# Designing a nanobody against a DUF559 protein

The target is a bacterial DUF559 domain-containing protein: MRKTKNYFALPFNPELKQRARKLRQAGNLSEVLLWNQIKKKQLLGLDFDRQKIIGNYIVDFYCAELKVALEIDGESHINKAEYDARRDAYLKSLGLTVIHVTDEDVKRNLAGVMVWLEGHVALKK

The starting nanobody, numbered sequentially along its chain, is: EVQLVESGGGLVQTGDSLRLSCAASGSILSNAQAAWFRQAPGKQRELVARVGVFGGTKYADFAKVRFTISRDTAKQTVYLQMSSLRPEDTAVYYCAVKYLGTTYWGQGTQVTVSS

A model of the two together, with the target as the first chain:
Amino acid sequence: MRKTKNYFALPFNPELKQRARKLRQAGNLSEVLLWNQIKKKQLLGLDFDRQKIIGNYIVDFYCAELKVALEIDGESHINKAEYDARRDAYLKSLGLTVIHVTDEDVKRNLAGVMVWLEGHVALKK
Amino acid sequence: EVQLVESGGGLVQTGDSLRLSCAASGSILSNAQAAWFRQAPGKQRELVARVGVFGGTKYADFAKVRFTISRDTAKQTVYLQMSSLRPEDTAVYYCAVKYLGTTYWGQGTQVTVSS
């Protein structure tokens, strides 16, 4: 069932459309594992978009109702602390709450990650 | 307010071991990933190791064999056990915690390894 949502529109760079589409099709292991647990409103009845373009960034998962970005911190970000800080600051400047889980935890203990997310204060209405 | 206090740094000799501690205020480590970074003079701050909320670890290549990151949620403390220290490990070591899209940093603790 389609819903009309009354949330503000986020900026996006349309040049990222093809890259976001490819990321959704390819899916790395941790993104696939987590998506399979949250898709179809499985997490607290919340609707998440994956590989959502926001400004000049592609966010792993985004819940428009709660303005929450859910990010998996992976290998490619290990030596890019400044870039990650700018990304988080930008998302927060748009009113978003950013939840980070590590790639290692998703792969090692997906069940624990899901229990933790189900109890997370930022995901409560 | 989030506060991180590092301790355990100092002057040691090549081959020594050293354990760094980072005490976090309140209960932040119950819901946050933690990391150790280091910065040598004239160099950029670099990741040493990180540990997720559920104990998954990641290490920089130089640290994989010689360093161990761990966390004790009951004590709200993160540790970095450093073994077989070398002069190139000389740096200021920083504790970091990422929570709700903000990274919090400690003030750093100096580690100096003499030959």

Every structure and binding effect described here is a computed prediction rather than a measurement.

## Round 1: G52->S

Can you tell me how binding shifts, if at all, with G52->S? It is predicted to shift downward. This CDR2 glycine grazes target T102 and D105, and with serine the nanobody has no reliable placement. There may be too little room for a side chain.

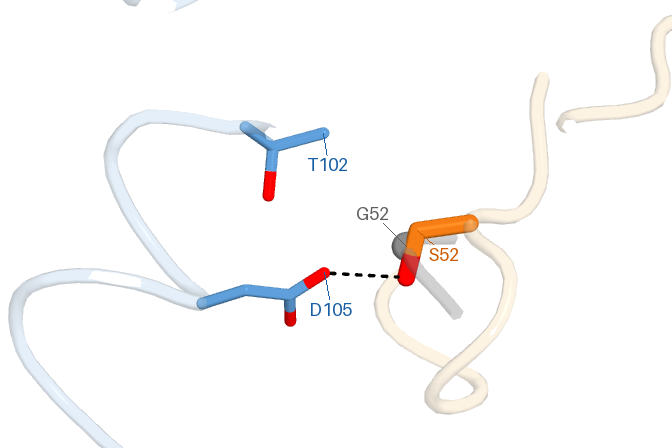
G52->S beside target T102 and D105, with the old residue in gray, the new in orange and the target's in blue. Here and below, any dashes link polar atoms that lie close in one sampled model; a bond that most other predictions lack is treated as absent in the text.

## Round 2: G55->A

Excuse the basic question, but what does G55->A do to affinity? It reduces predicted affinity. Glycine and alanine at this CDR2 position both just brush target D105, so the contacts do not explain the loss.

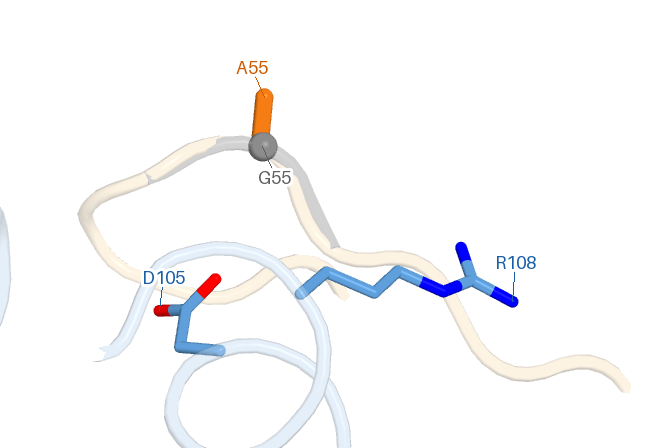
G55->A beside target D105 and R108.

## Round 3: R50->Q/G55->A/L100->R

How would you characterise the effect of R50->Q/G55->A/L100->R? Very unfavourable: modelled binding suffers greatly. In CDR2, R50 forms a salt bridge with target E104 and a hydrogen bond to the backbone of target D73, while G55 and CDR3's L100 hardly reach the target. The variant has no dependable pose. Losing the salt bridge is a plausible cause, but A55 already hurts alone and the blame cannot be apportioned.

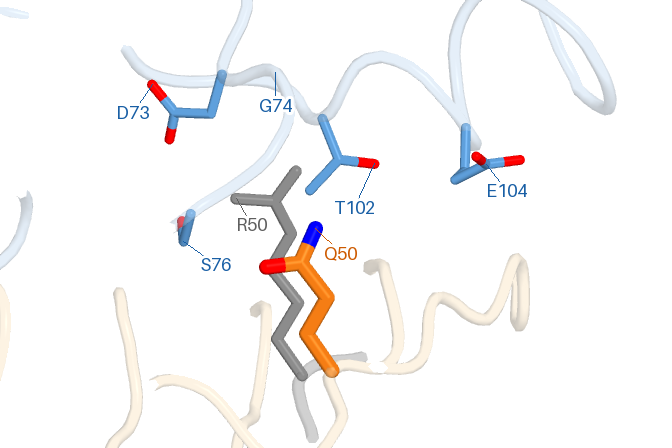
R50->Q among target D73, G74, S76, T102 and E104.

## Round 4: K98->H

Suppose someone swaps in K98->H: is that an upgrade? No, it is a large predicted downgrade. This CDR3 lysine pairs with target D73 and rests against target H100, and without it no convincing complex emerges. Histidine, shorter and mostly uncharged, probably cannot serve the acidic partner.

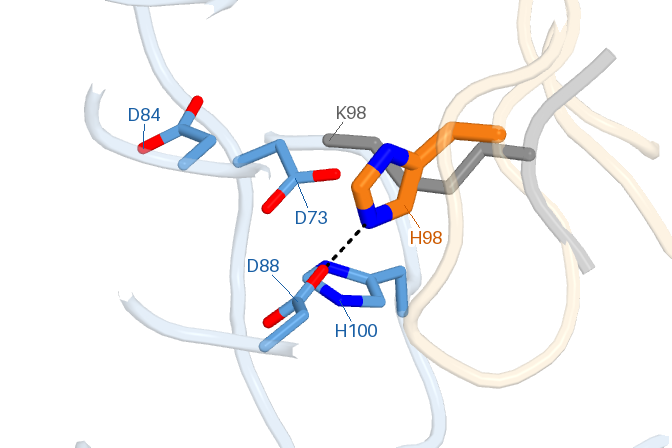
K98->H near target D73, D84, D88 and H100.

## Round 5: F54->Y

Which way, if any, does binding move with F54->Y? Computed binding moves down. In CDR2, F54 lies against target D105, G112, V113 and W116. Tyrosine reaches target N109 and hydrogen-bonds to the backbone of G112, but gives up packing on D105 and V113. The added hydroxyl seems to cost more in fit than it repays.

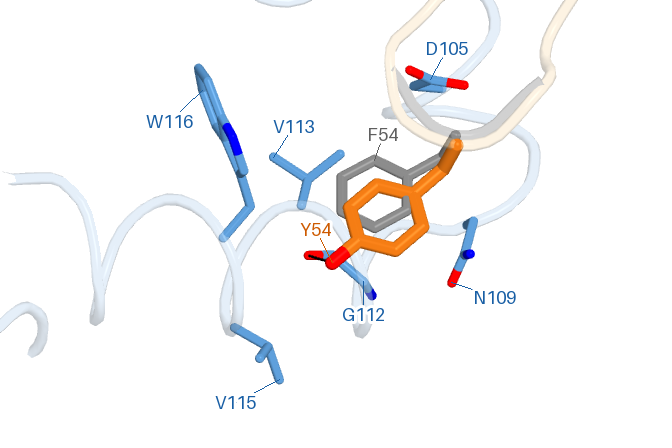
F54->Y with target D105, N109, G112, V113 and W116.

## Round 6: F54->L

What does F54->L do to affinity? It raises predicted affinity greatly, and this variant displaces the starting design as the incumbent. Leucine keeps phenylalanine's packing partners and its backbone hydrogen bond to target D105. Meanwhile, binder R50 settles against target T102, and binder V53 against target W116. A smaller, aliphatic side chain may let the whole loop sit closer.

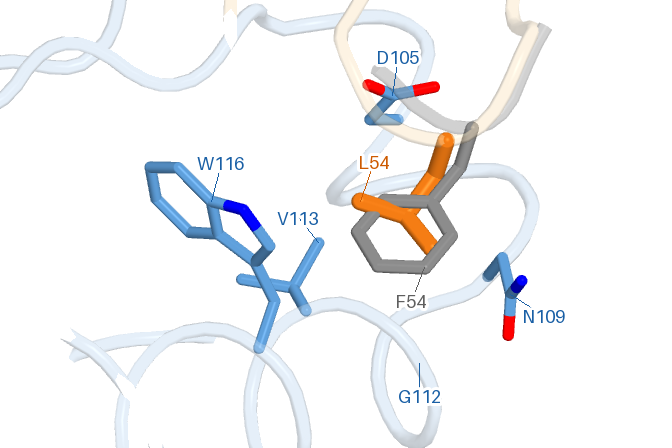
F54->L with target D105, N109, G112, V113 and W116.

## Round 7: K98->D/L100->V/T102->D

How would you describe the effect of K98->D/L100->V/T102->D, all in CDR3? Strongly unfavourable for predicted binding. Binder D102 turns a hydrogen bond with target K92 into a salt bridge, and V100 stays peripheral. However, D98 loses the salt bridge to target D73, and binder L54 slips off target W116. Reversing a charge beside an acidic patch is the likeliest culprit, though it is not isolated here.

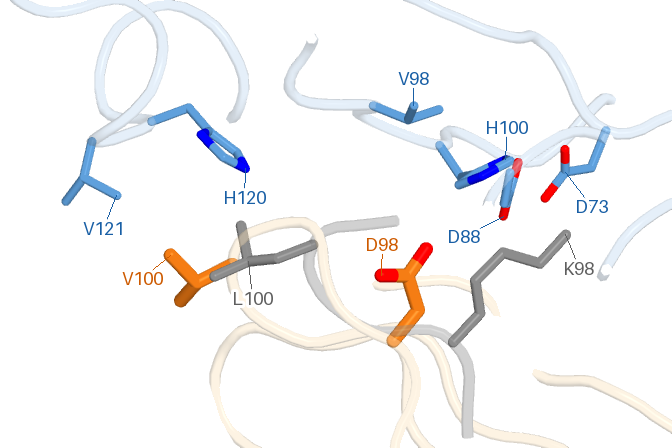
K98->D/L100->V near target D73, D88, V98, H100, H120 and V121.

## Round 8: L100->D

Would swapping in L100->D be an upgrade? No, the prediction is more of a wash, and the incumbent stays. Leucine only skims target K92, V98 and H120, while aspartate hydrogen-bonds to K92 through its own backbone. Apparently there is little hydrophobic contact to lose.

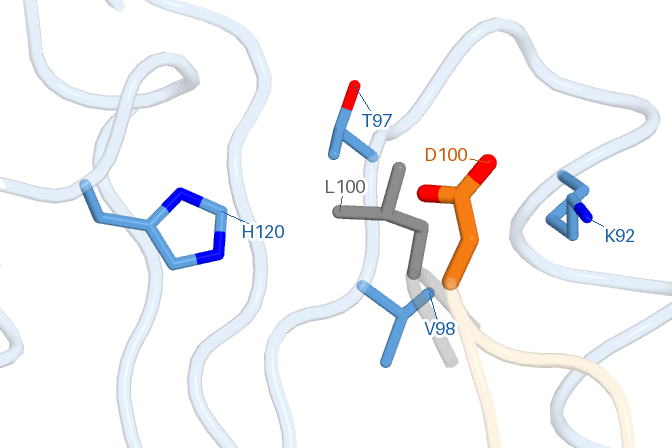
L100->D near target K92, T97, V98 and H120.

## Round 9: L54->I

Can you say how binding shifts, if at all, with L54->I? Modelled binding shifts upward, and I54 joins the incumbent. Isoleucine retains leucine's contacts and adds target N109, while binder K58 gains a hydrogen bond to the backbone of target G74. The two side chains are isomers, so shape presumably makes the difference.

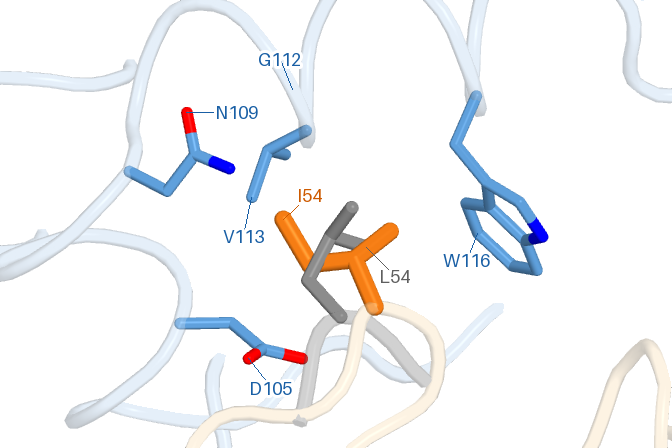
L54->I with target D105, N109, G112, V113 and W116.

## Round 10: V53->I

Forgive a simple question: what does V53->I do to affinity? It lowers computed affinity. Either CDR2 residue leans on target W116 and bonds through its backbone to target D105, and binder G55 even gains a backbone hydrogen bond to D105. These contacts leave the decline unexplained.

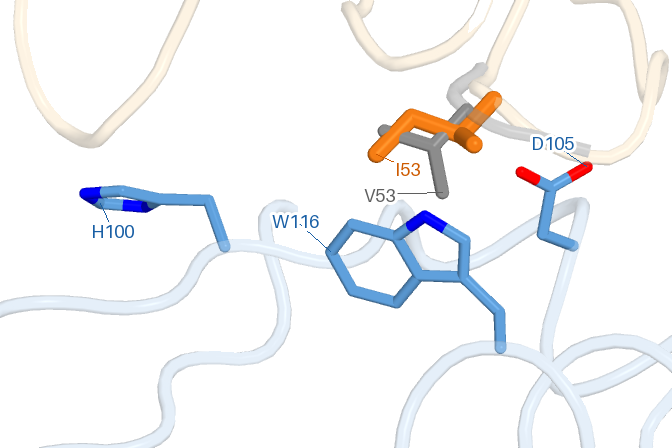
V53->I beside target H100, D105 and W116.

## Round 11: Q33->Y/L100->D/G101->T

How should we characterise Q33->Y/L100->D/G101->T? Favourable: predicted binding improves, and all three replacements enter the incumbent. In CDR1, Y33 keeps glutamine's hydrogen bond to target D73 and contact with target T102, and adds packing against target D73 and H100.

In CDR3, position 100 trades a backbone hydrogen bond to target K92 for contact with a target strand, lying against T97 and hydrogen-bonding with H100 and the backbone of V98. Binder T101 presses on target D88, K92 and V98, which glycine scarcely reached. Binder S30 also takes over from N31 in bonding to target W116. Fuller coverage of the surface may explain the gain, but no single replacement can claim it.

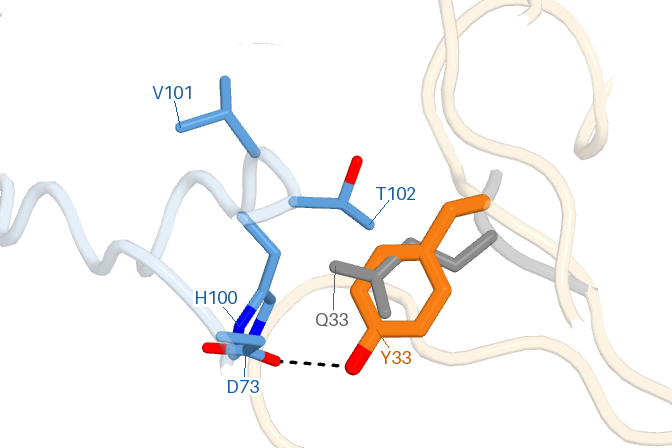
Q33->Y beside target D73, H100, V101 and T102.

## Round 12: K58->D

Suppose we put in K58->D: does that upgrade binding? No, it is predicted to be about even, so lysine stays. This CDR2 lysine forms a salt bridge with target E75. Aspartate loses it and sits near the like-charged target E104, whose salt bridge to binder R50 also disappears. The contacts suggest a penalty and do not explain its absence.

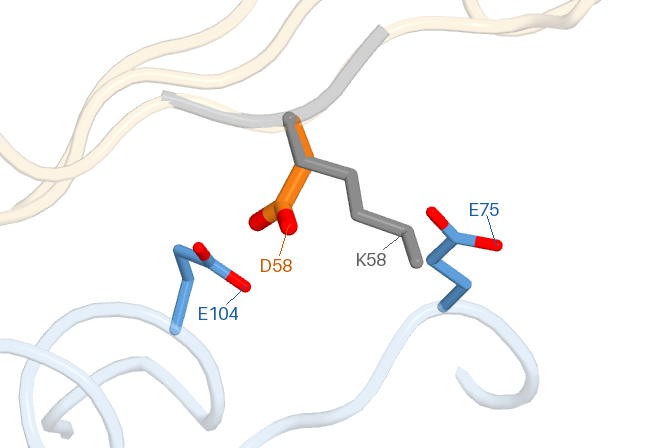
K58->D beside target E75 and E104.

## Round 13: V53->I

How does binding shift, if at all, with V53->I on the present incumbent? Modelled binding hardly shifts, and valine stays. The contacts with target D105 and W116 persist, and binder G55 again gains its bond to D105. The same replacement was harmful earlier, so its effect seems to depend on the surrounding sequence.

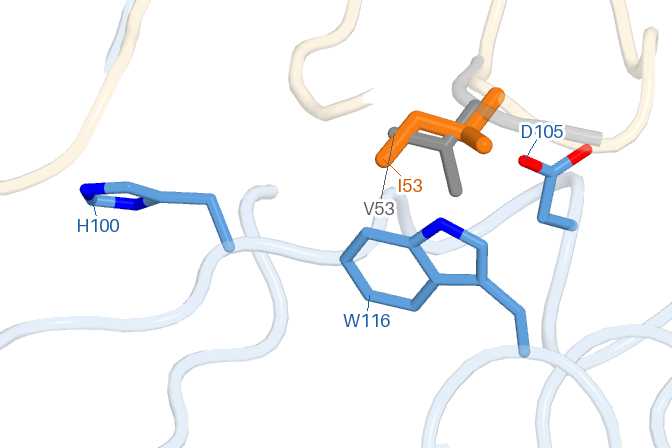
V53->I with target H100, D105 and W116.

## Round 14: S30->D

And what does S30->D do to affinity? It leaves expected affinity about where it was, and is not kept. This CDR1 position bonds to target W116 through its backbone, which aspartate supplies as readily as serine.

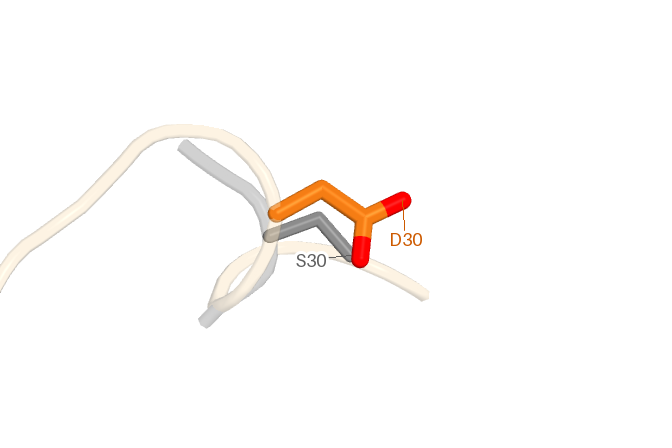
S30->D, with no target residue near enough to be drawn.

## Round 15: R50->K/G56->A/K98->N

What is your verdict on R50->K/G56->A/K98->N? Unfavourable: computed binding suffers. K50 preserves arginine's hydrogen bonds and salt bridge but not its packing on target G74, T102 and E104. In CDR2, A56 adds contact with target E104, D105 and R108. N98 exchanges lysine's salt bridge, by now with target D88, for hydrogen bonds to target D73 and H100. The lost packing or the lost charge could be responsible.

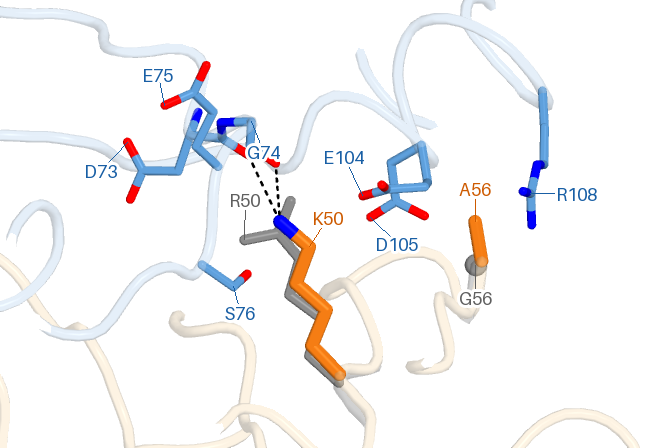
R50->K/G56->A near target D73, G74, E104, D105 and R108.

## Round 16: S30->I/G52->D/T57->I

Would S30->I/G52->D/T57->I be an upgrade? No, it is a steep predicted downgrade. In the incumbent, the backbones of S30 and CDR2's T57 bond to target W116 and R108 respectively, and G52 lies by target D105. The variant cannot be placed with confidence. Aspartate at 52 may bring both crowding and repulsion, in keeping with the serine result, although the other replacements could contribute.

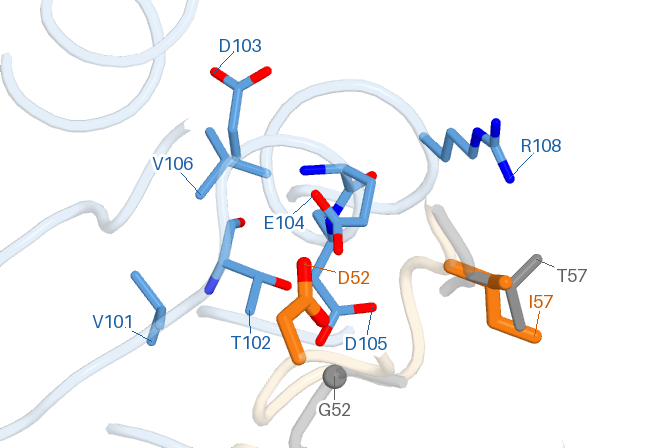
G52->D/T57->I laid onto the earlier design's pose, near target T102, D103, E104, D105 and R108.

## Round 17: G56->S

Can you tell me whether binding shifts with G56->S? It is not predicted to shift appreciably, so glycine stays. Serine keeps the backbone bond to target D105, adds a side-chain bond to it and nestles against target E104 and D105, while binder R50 loses its packing on target G74. The gains and the loss may cancel.

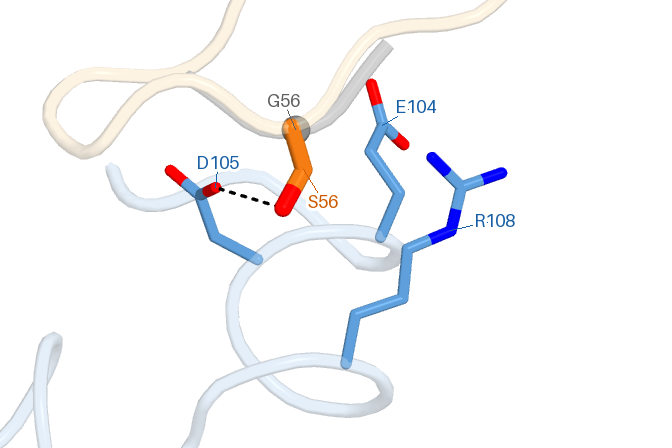
G56->S beside target E104, D105 and R108.

## Round 18: Y33->V

Pardon the plain question, but what does Y33->V do to affinity? It leaves predicted affinity essentially alone, and the incumbent stands. Valine holds on to target T102 but lets go of D73 and H100. Other contacts rearrange, with binder N31 meeting target W116 and framework R45 meeting target I78, which may compensate. The tyrosine therefore looks dispensable in this setting.

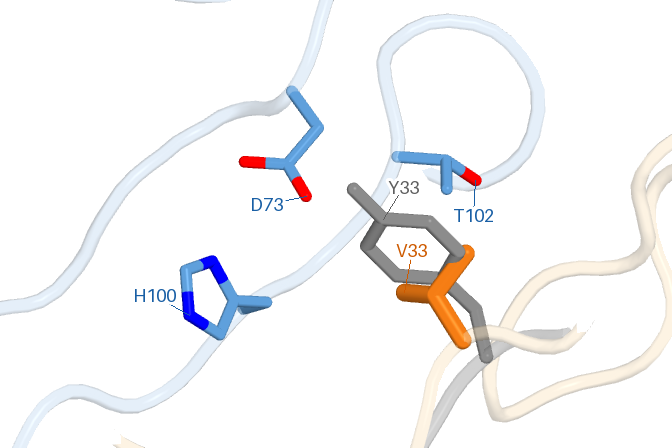
Y33->V beside target D73, H100 and T102.

## What this target wants

The best design carries Q33->Y/F54->I/L100->D/G101->T and is predicted, with a confidently modelled interface, to bind far better than the start: EVQLVESGGGLVQTGDSLRLSCAASGSILSNAYAAWFRQAPGKQRELVARVGVIGGTKYADFAKVRFTISRDTAKQTVYLQMSSLRPEDTAVYYCAVKYDTTTYWGQGTQVTVSS

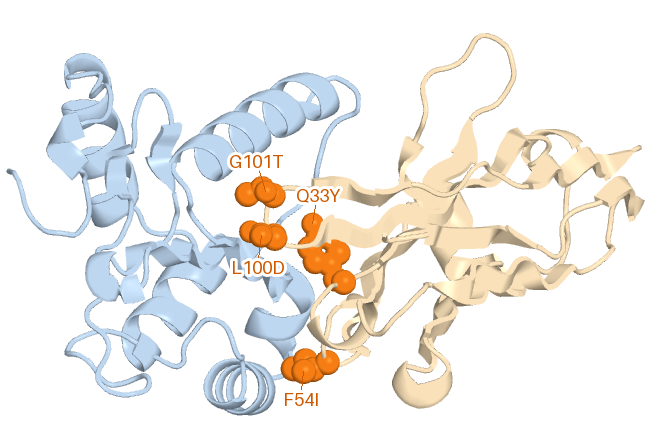
The whole final complex, with the target in pale blue, the binder in pale orange and side chains that differ from the start as orange spheres.

The predictions most clearly favour a branched aliphatic residue at binder position 54, against target G112, V113 and W116. Isoleucine leads leucine, and both surpass the aromatic rings tried. Around it, the CDR2 backbone hydrogen-bonds to target D105, and glycine is preferred at binder positions 52 and 55.

They also favour long, positive side chains facing the target's acids: lysine at binder position 98 and, on evidence from combined replacements only, arginine at 50. Binder Y33, D100 and T101 help as a group around target V98 and H100, although valine serves about as well at 33. Binder positions 30 and 58 tolerate aspartate, and 56 tolerates serine, without gain.

The changes to avoid in the binder, by these predictions, are adding side chains at 52 or 55, returning to an aromatic ring at 54, enlarging V53 to isoleucine, and removing the positive charge at 98 or, less certainly, at 50.